# Side-chain swaps in a nanobody against a Bradyrhizobium sensor histidine kinase

The target, a sensor histidine kinase sequence from Bradyrhizobium: MLRSRVDWKCWPTVAHASLSFIRIDGVILEVLGMFRDELEKSSISVRAYIDEGLPELRGDRLQLQQVVFNLLRNGIDAMKDVHGRPRRLEISCRADDVEMLTTFRHCGGGSGTNTNDMNRLFDPLFTARDSGMSLGVLISRRIIEAHRGRISAERNEDCDLTIRLALPL

The starting nanobody, numbered sequentially like the target: EVQLVESGGGLVQAGGSLRLFCAASGFTPPIIRAAWLRQAPGKRREWVALIREDGTTQYADSVKDRFTISRDNAKNTVSLQMNSLKPEDTAIYFCARVDSDRRKLWGQGTQVTVSS

Co-folded model of the target and the binder:
Amino acid sequence: MLRSRVDWKCWPTVAHASLSFIRIDGVILEVLGMFRDELEKSSISVRAYIDEGLPELRGDRLQLQQVVFNLLRNGIDAMKDVHGRPRRLEISCRADDVEMLTTFRHCGGGSGTNTNDMNRLFDPLFTARDSGMSLGVLISRRIIEAHRGRISAERNEDCDLTIRLALPL
Amino acid sequence: EVQLVESGGGLVQAGGSLRLFCAASGFTPPIIRAAWLRQAPGKRREWVALIREDGTTQYADSVKDRFTISRDNAKNTVSLQMNSLKPEDTAIYFCARVDSDRRKLWGQGTQVTVSS
């Protein structure tokens, strides 16, 4: 369903999105289910810290599902060549302030992007000039920004990549 | 620097009511989104109620039908009416809001204590 034959330059603006109230925890779990066999085959452990009773988000469910899919796909791909240490994907989701805060953290990544370029991961000019960047990362930033949200990435001292989404409640 | 100030907390018997208010210490643009959160002793902070830009509201299940969040655009304030209070509602209550300039403000909290 996601990432079919659609030309990315023909993606509609979010102004044409079908807005609804969305249970983001359901979206996360649905996409994790899509990766179940691959996660098991790749020996990736998943830890999810999703608060109960989260408020609904206002947005386009298919677009937000595409973001979650793209971020999980990228994290899994980054870990599949890791050897000699555990492969772990951590997801957290909580309502804080007037925002839904979701994080995707993976251990064992590190190929493809140096630490000095973490915030450039979502820069259209950097992505266009770096043939190694995923189209899905660029699309994800556009979707999140069209939902009036923010997306960022950082590398912790333990070499983990953390991607943070903040979406208005 | 402008700060949010919560007020209206205090001690109340179970079954009673309180109304919390959230106001800025100085001028701010109109409020577009707001939330109330609470933190009970030994527990994580949890959301309680929210009001969105289009005026729709949502409540945590534990307070639904007892609490009402409101926004007063003329006074640029947010309030939380709390009815049928229970001892489990005892917490520090925090207000968070976003104004039309997209600035987020967060208060330092007001104590609500519900005795049985």

All structures, and all verdicts on whether a swap helped, hurt or preserved binding, were computed rather than measured.

## Candidate 1: L50I

Binding with L50I was predicted to improve. In the binder's CDR2, L50 had packed against the target's P55 and L169, and isoleucine kept the same partners. Its branch lies closer to the backbone, which may have suited this hydrophobic patch, though the contacts alone did not explain the gain. This became the incumbent.

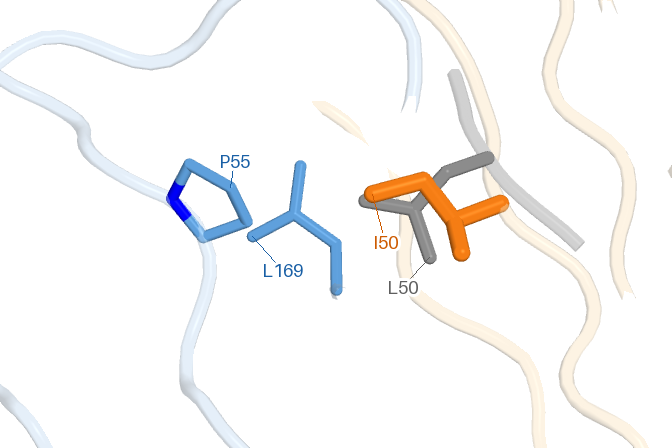
L50I beside target P55 and L169, with the old side chain gray, the new one orange and target residues blue. Each close-up shows one of several predicted models, with close polar atoms joined by dashes; the discussion ignores those that don't recur across predictions.

## Candidate 2: Q58R and A96G

The Q58R/A96G variant's predicted affinity decreased sharply. Binder Q58, in CDR2, had rested on target P55 and E56 and hydrogen-bonded to the E56 backbone, while A96 in CDR3 only grazed target V98. The variant could not be placed with confidence. Arginine may have been too long to preserve that bond, or glycine may have loosened CDR3. Neither swap was kept.

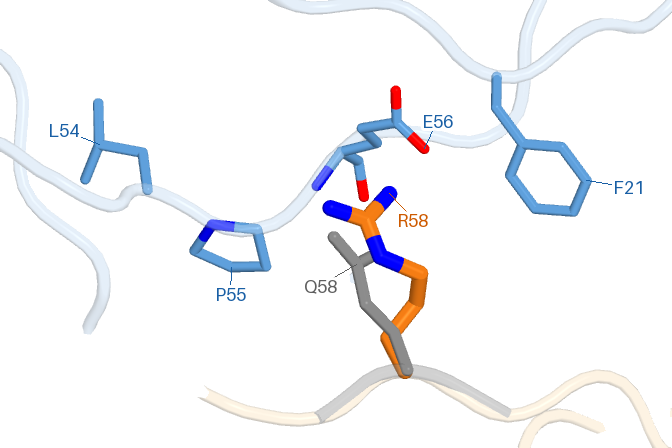
Q58R laid onto the earlier design's pose, with target F21, L54, P55 and E56.

## Candidate 3: R33M and R52H

R33M with R52H was likely a major setback. R33 in CDR1 had leaned on target P168. R52 in CDR2 did more, packing against target F21 and L169 and hydrogen-bonding to the backbones of E56 and L169. No reliable pose emerged, and the incumbent stayed. Histidine's shorter reach was a plausible cause, although methionine could have contributed.

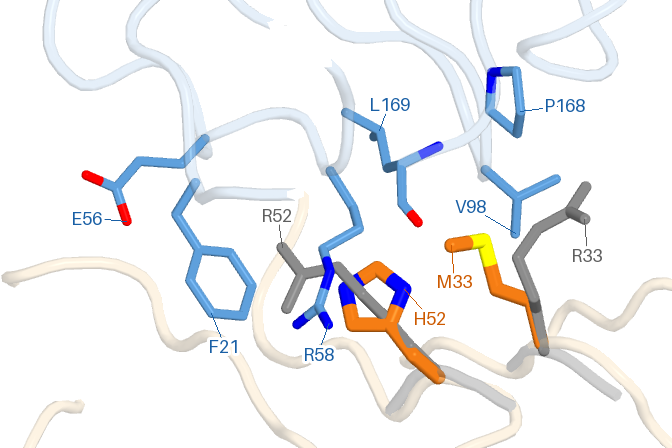
R52H and R33M overlaid on the earlier pose, with target F21, E56, R58, V98, P168 and L169.

## Candidate 4: K104Y

With K104Y, the binder was predicted to fall far short of the incumbent. This CDR3 lysine had lain against target V98 and E99 and formed a salt bridge with E99, despite the like charge of target R150 nearby. Tyrosine left no convincing pose and was discarded. A bulky, neutral ring probably could not replace a flexible cation beside this acidic stretch.

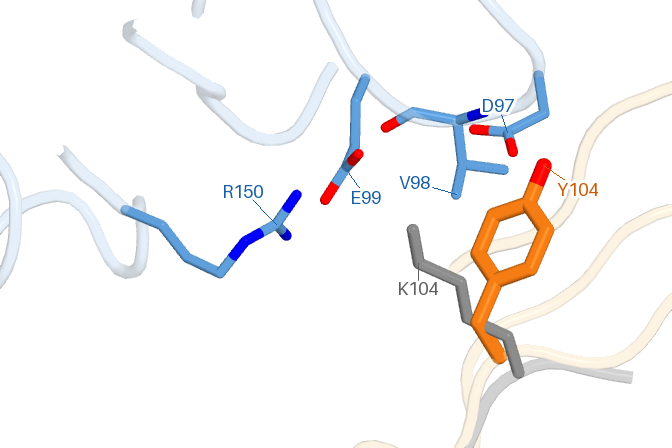
K104Y superimposed on the earlier pose, with target D97, V98, E99 and R150.

## Candidate 5: R33V and R102G

Carrying R33V and R102G, the modelled complex appeared more stable than the incumbent. Position 33 traded arginine's contact with target P168 for valine's with L169. In CDR3, R102 had sat near the similarly charged target R148, whereas glycine made no lasting contact. Elsewhere, binder R45 gained a salt bridge to target D97, and binder R52 settled against target R58.

Better hydrophobic packing, relief of repulsion or both could account for the gain. The two swaps were carried forward together.

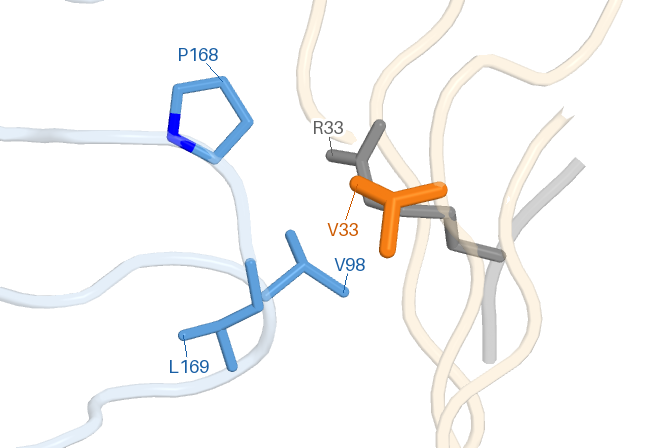
R33V with target V98, P168 and L169.

## Candidate 6: T56A

Following T56A, the complex was predicted to be less stable. Both threonine and alanine at this CDR2 position packed against target F21, so the contacts offered no clear explanation. The smaller side chain may have covered less of the ring in this setting. The incumbent kept T56.

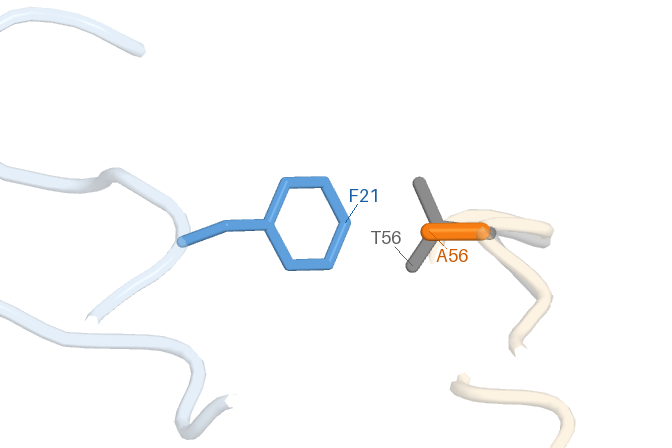
T56A next to target F21.

## Candidate 7: I32Y

Binding with I32Y was predicted to worsen greatly. I32 in CDR1 had packed against target R148, whose long side chain offers some nonpolar surface. With tyrosine, no dependable pose was found. The ring may have been too large for the space, and the swap was dropped.

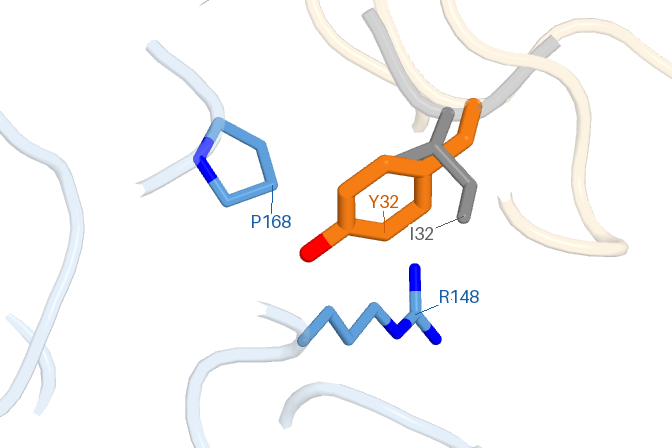
I32Y laid onto the earlier pose, with target R148 and P168.

## Candidate 8: Q58D and R97M

Predicted affinity for the Q58D/R97M variant fell steeply. Binder Q58 had supplied packing and its hydrogen bond to the target's E56 backbone, while R97 in CDR3 merely brushed target V98. The variant had no trustworthy pose and was set aside.

Aspartate is shorter than glutamine and would bring negative charge toward target E56. Together with candidate 2, this suggested that glutamine's length and neutral amide mattered, but a second swap clouded both results.

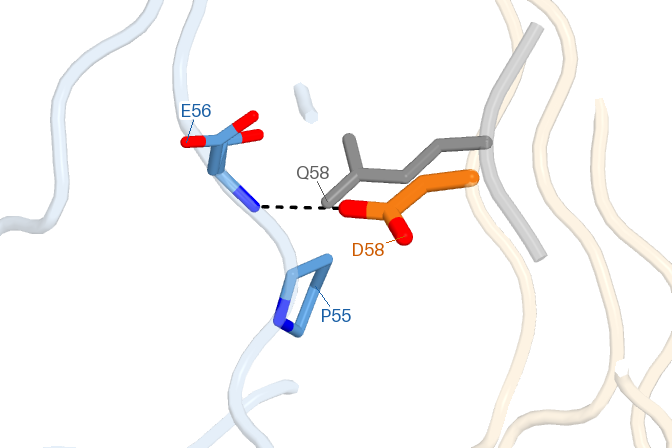
Q58D with target P55 and E56.

## Candidate 9: E53S and K104R

E53S with K104R was likely a large step backward. E53 in CDR2 had formed a salt bridge with target R148, and serine held no steady contact. At binder position 104, arginine kept lysine's bridge to target E99, added bridges to D96 and D97, and packed against D97. The pose shifted, however, and framework R44 lost its bridge to target D51.

The extra ion pairs did not rescue the design, perhaps because the hold on R148 mattered more or because arginine pulled the binder out of position. Neither swap was kept.

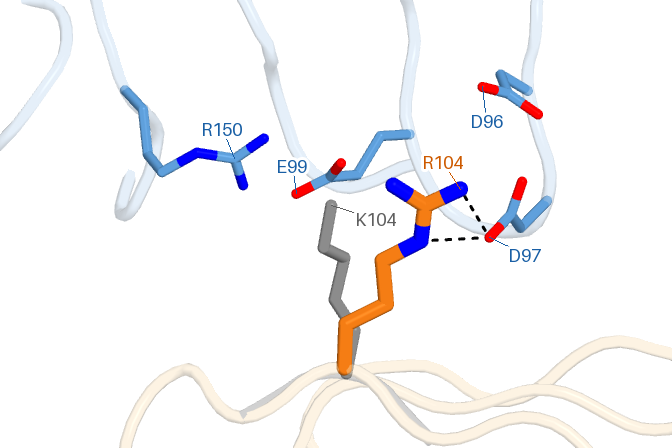
K104R with target D96, D97, E99 and R150.

## Candidate 10: V98L

With V98L, the binder was predicted to outperform the incumbent. The binder's CDR3 valine had packed against the target's own V98. Leucine retained that contact and reached target P168 too, although binder V33 lost touch with target L169. The longer side chain probably filled this nonpolar patch more completely, and the variant became the incumbent.

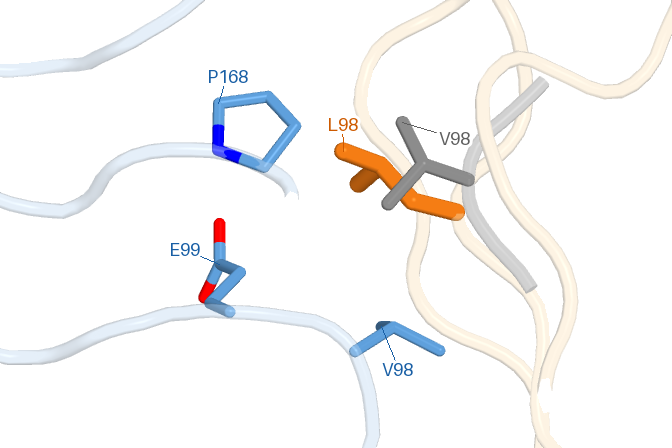
Binder V98L with target V98, E99 and P168.

## Candidate 11: A35W and D54S

Carrying A35W and D54S, the modelled complex appeared far less stable than the incumbent. A35 in CDR1 had lightly touched target D97 and V98, and D54 in CDR2 had formed a salt bridge with target R58. No confident placement remained. Tryptophan could have crowded the interface, and serine removed the charge needed for the bridge, so either might have been responsible. Both were dropped.

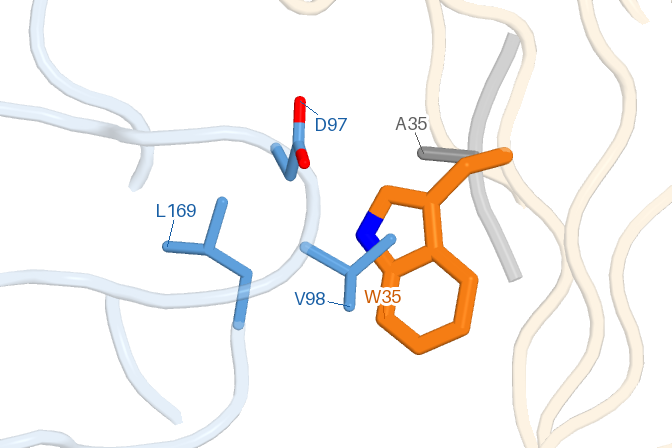
A35W with target D97, V98 and L169.

## Candidate 12: A35G and E53D

Following A35G and E53D, the complex was predicted to be much less stable. Binder A35 had made only glancing contact with target D97 and V98, while E53 had paired with target R148. The variant yielded no reliable pose, and the incumbent stood. Aspartate preserved the charge but may have fallen short of R148, and glycine may have weakened the nanobody's local structure.

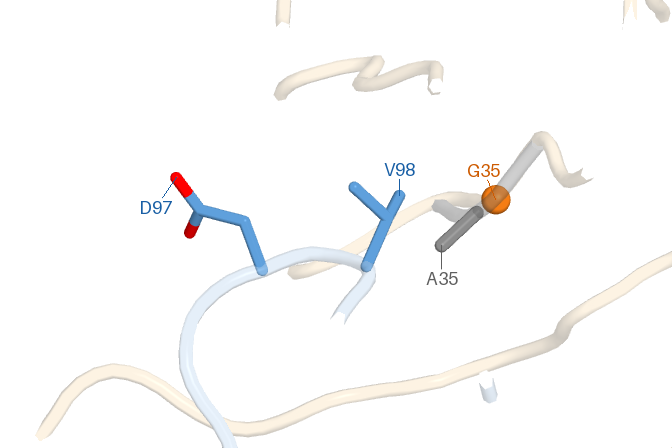
A35G overlaid on the earlier pose, with target D97 and V98.

## Candidate 13: E53I

Binding with E53I was predicted to worsen markedly. The salt bridge to target R148 gave way to a faint touch from isoleucine, and binder R44 lost its bridge to target D51. Binder V33, L98 and K104 gained contacts with target V98, E99 and D96, respectively, but these did not compensate.

This rejected swap isolated position 53. It suggested that the glutamate's pairing with R148 was important, in keeping with the serine and aspartate variants.

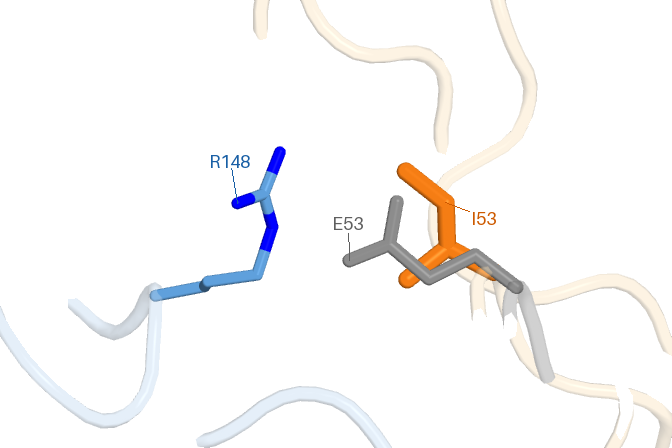
E53I beside target R148.

## Candidate 14: I32L and I50L

The I32L/I50L variant's predicted affinity decreased. The leucines kept the isoleucines' partners: target R148 for position 32, and target P55 and L169 for position 50. Binder V33 picked up target V98 and L169, while binder R45 lost its bridge to target D97. The decline agreed with candidate 1's preference for isoleucine at 50, leaving the effect of I32L unresolved. The incumbent remained.

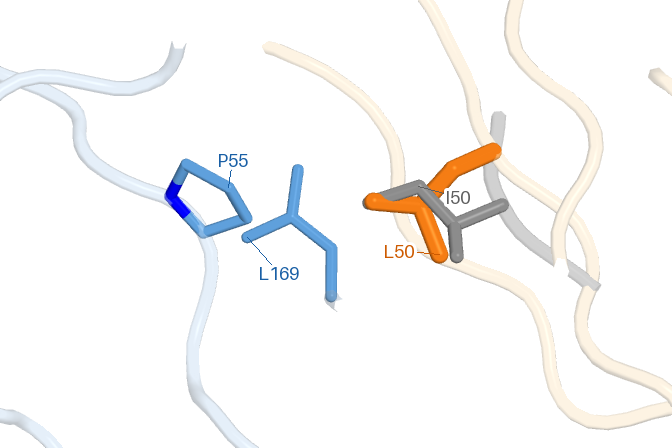
I50L with target P55 and L169.

## Candidate 15: T56A and T57D

T56A with T57D was likely an improvement. In CDR2, A56 kept threonine's contact with target F21 and also packed against target R58. Binder T57 had lacked a steady contact, and D57 only skimmed F21. Binder V33 gained packing against target V98, P168 and L169, while binder R44 lost its bridge to target D51.

T56A alone had hurt in candidate 6, so its effect may have depended on D57 or on V98L, acquired in between. Aspartate formed no salt bridge, and any benefit from it may have been indirect. Both swaps were kept.

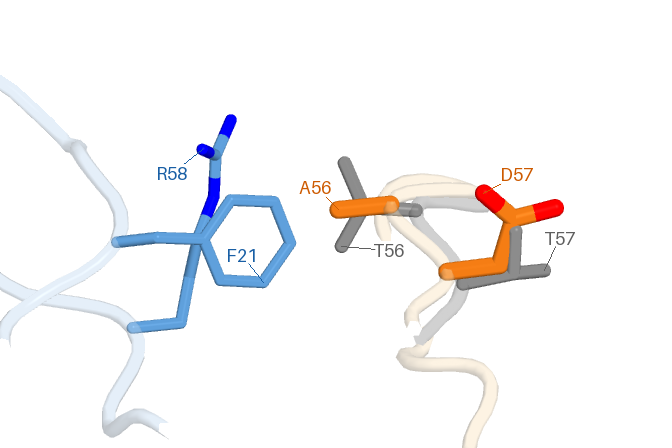
T56A and T57D with target F21 and R58.

## The best design and what this target wants

Candidate 15 was the best overall, with a confident modelled interface and far better predicted binding than the start. It carried R33V, L50I, T56A, T57D, V98L and R102G.

Final sequence: EVQLVESGGGLVQAGGSLRLFCAASGFTPPIIVAAWLRQAPGKRREWVAIIREDGADQYADSVKDRFTISRDNAKNTVSLQMNSLKPEDTAIYFCARLDSDGRKLWGQGTQVTVSS

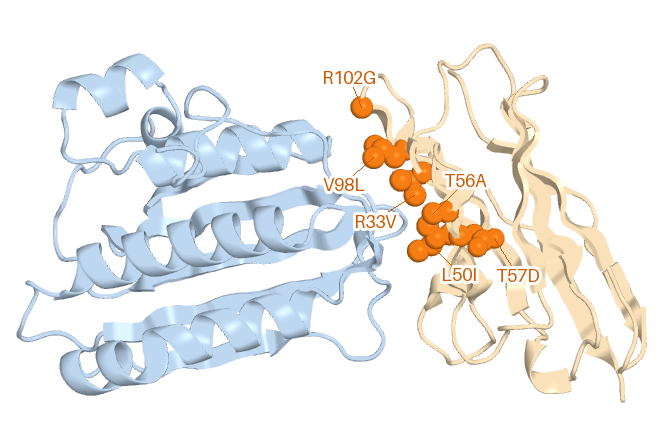
The whole final complex, with the target pale blue, the binder pale orange and side chains that differ from the start as orange spheres.

The predictions favored medium-sized aliphatic side chains over the target's P55, V98, P168 and L169, supplied by binder V33, I50 and L98, with framework W47 also resting on P55. Binder I32 covered target R148 and P168, and A56, accepted alongside D57, lay against target F21 and R58.

Around that core, the predictions favored complementary charges: glutamate at binder 53 for target R148, aspartate at 54 for target R58, lysine at 104 for target D96 and E99, and arginine at 45 for target D97. Binder R52 and Q58 provided hydrogen bonds to the target backbone. The evidence was most direct for E53 and K104, since R52, D54 and Q58 were changed only in paired swaps and R45 never was.

The predictions argued against tyrosine at binder 32 or 104 and against losing the glutamate at 53. Less conclusively, they discouraged replacing A35 or leaving a positive charge at 102, near target R148. Extra salt bridges did not guarantee better predicted binding, whereas the clearest single-swap gains came from small adjustments to hydrophobic shape.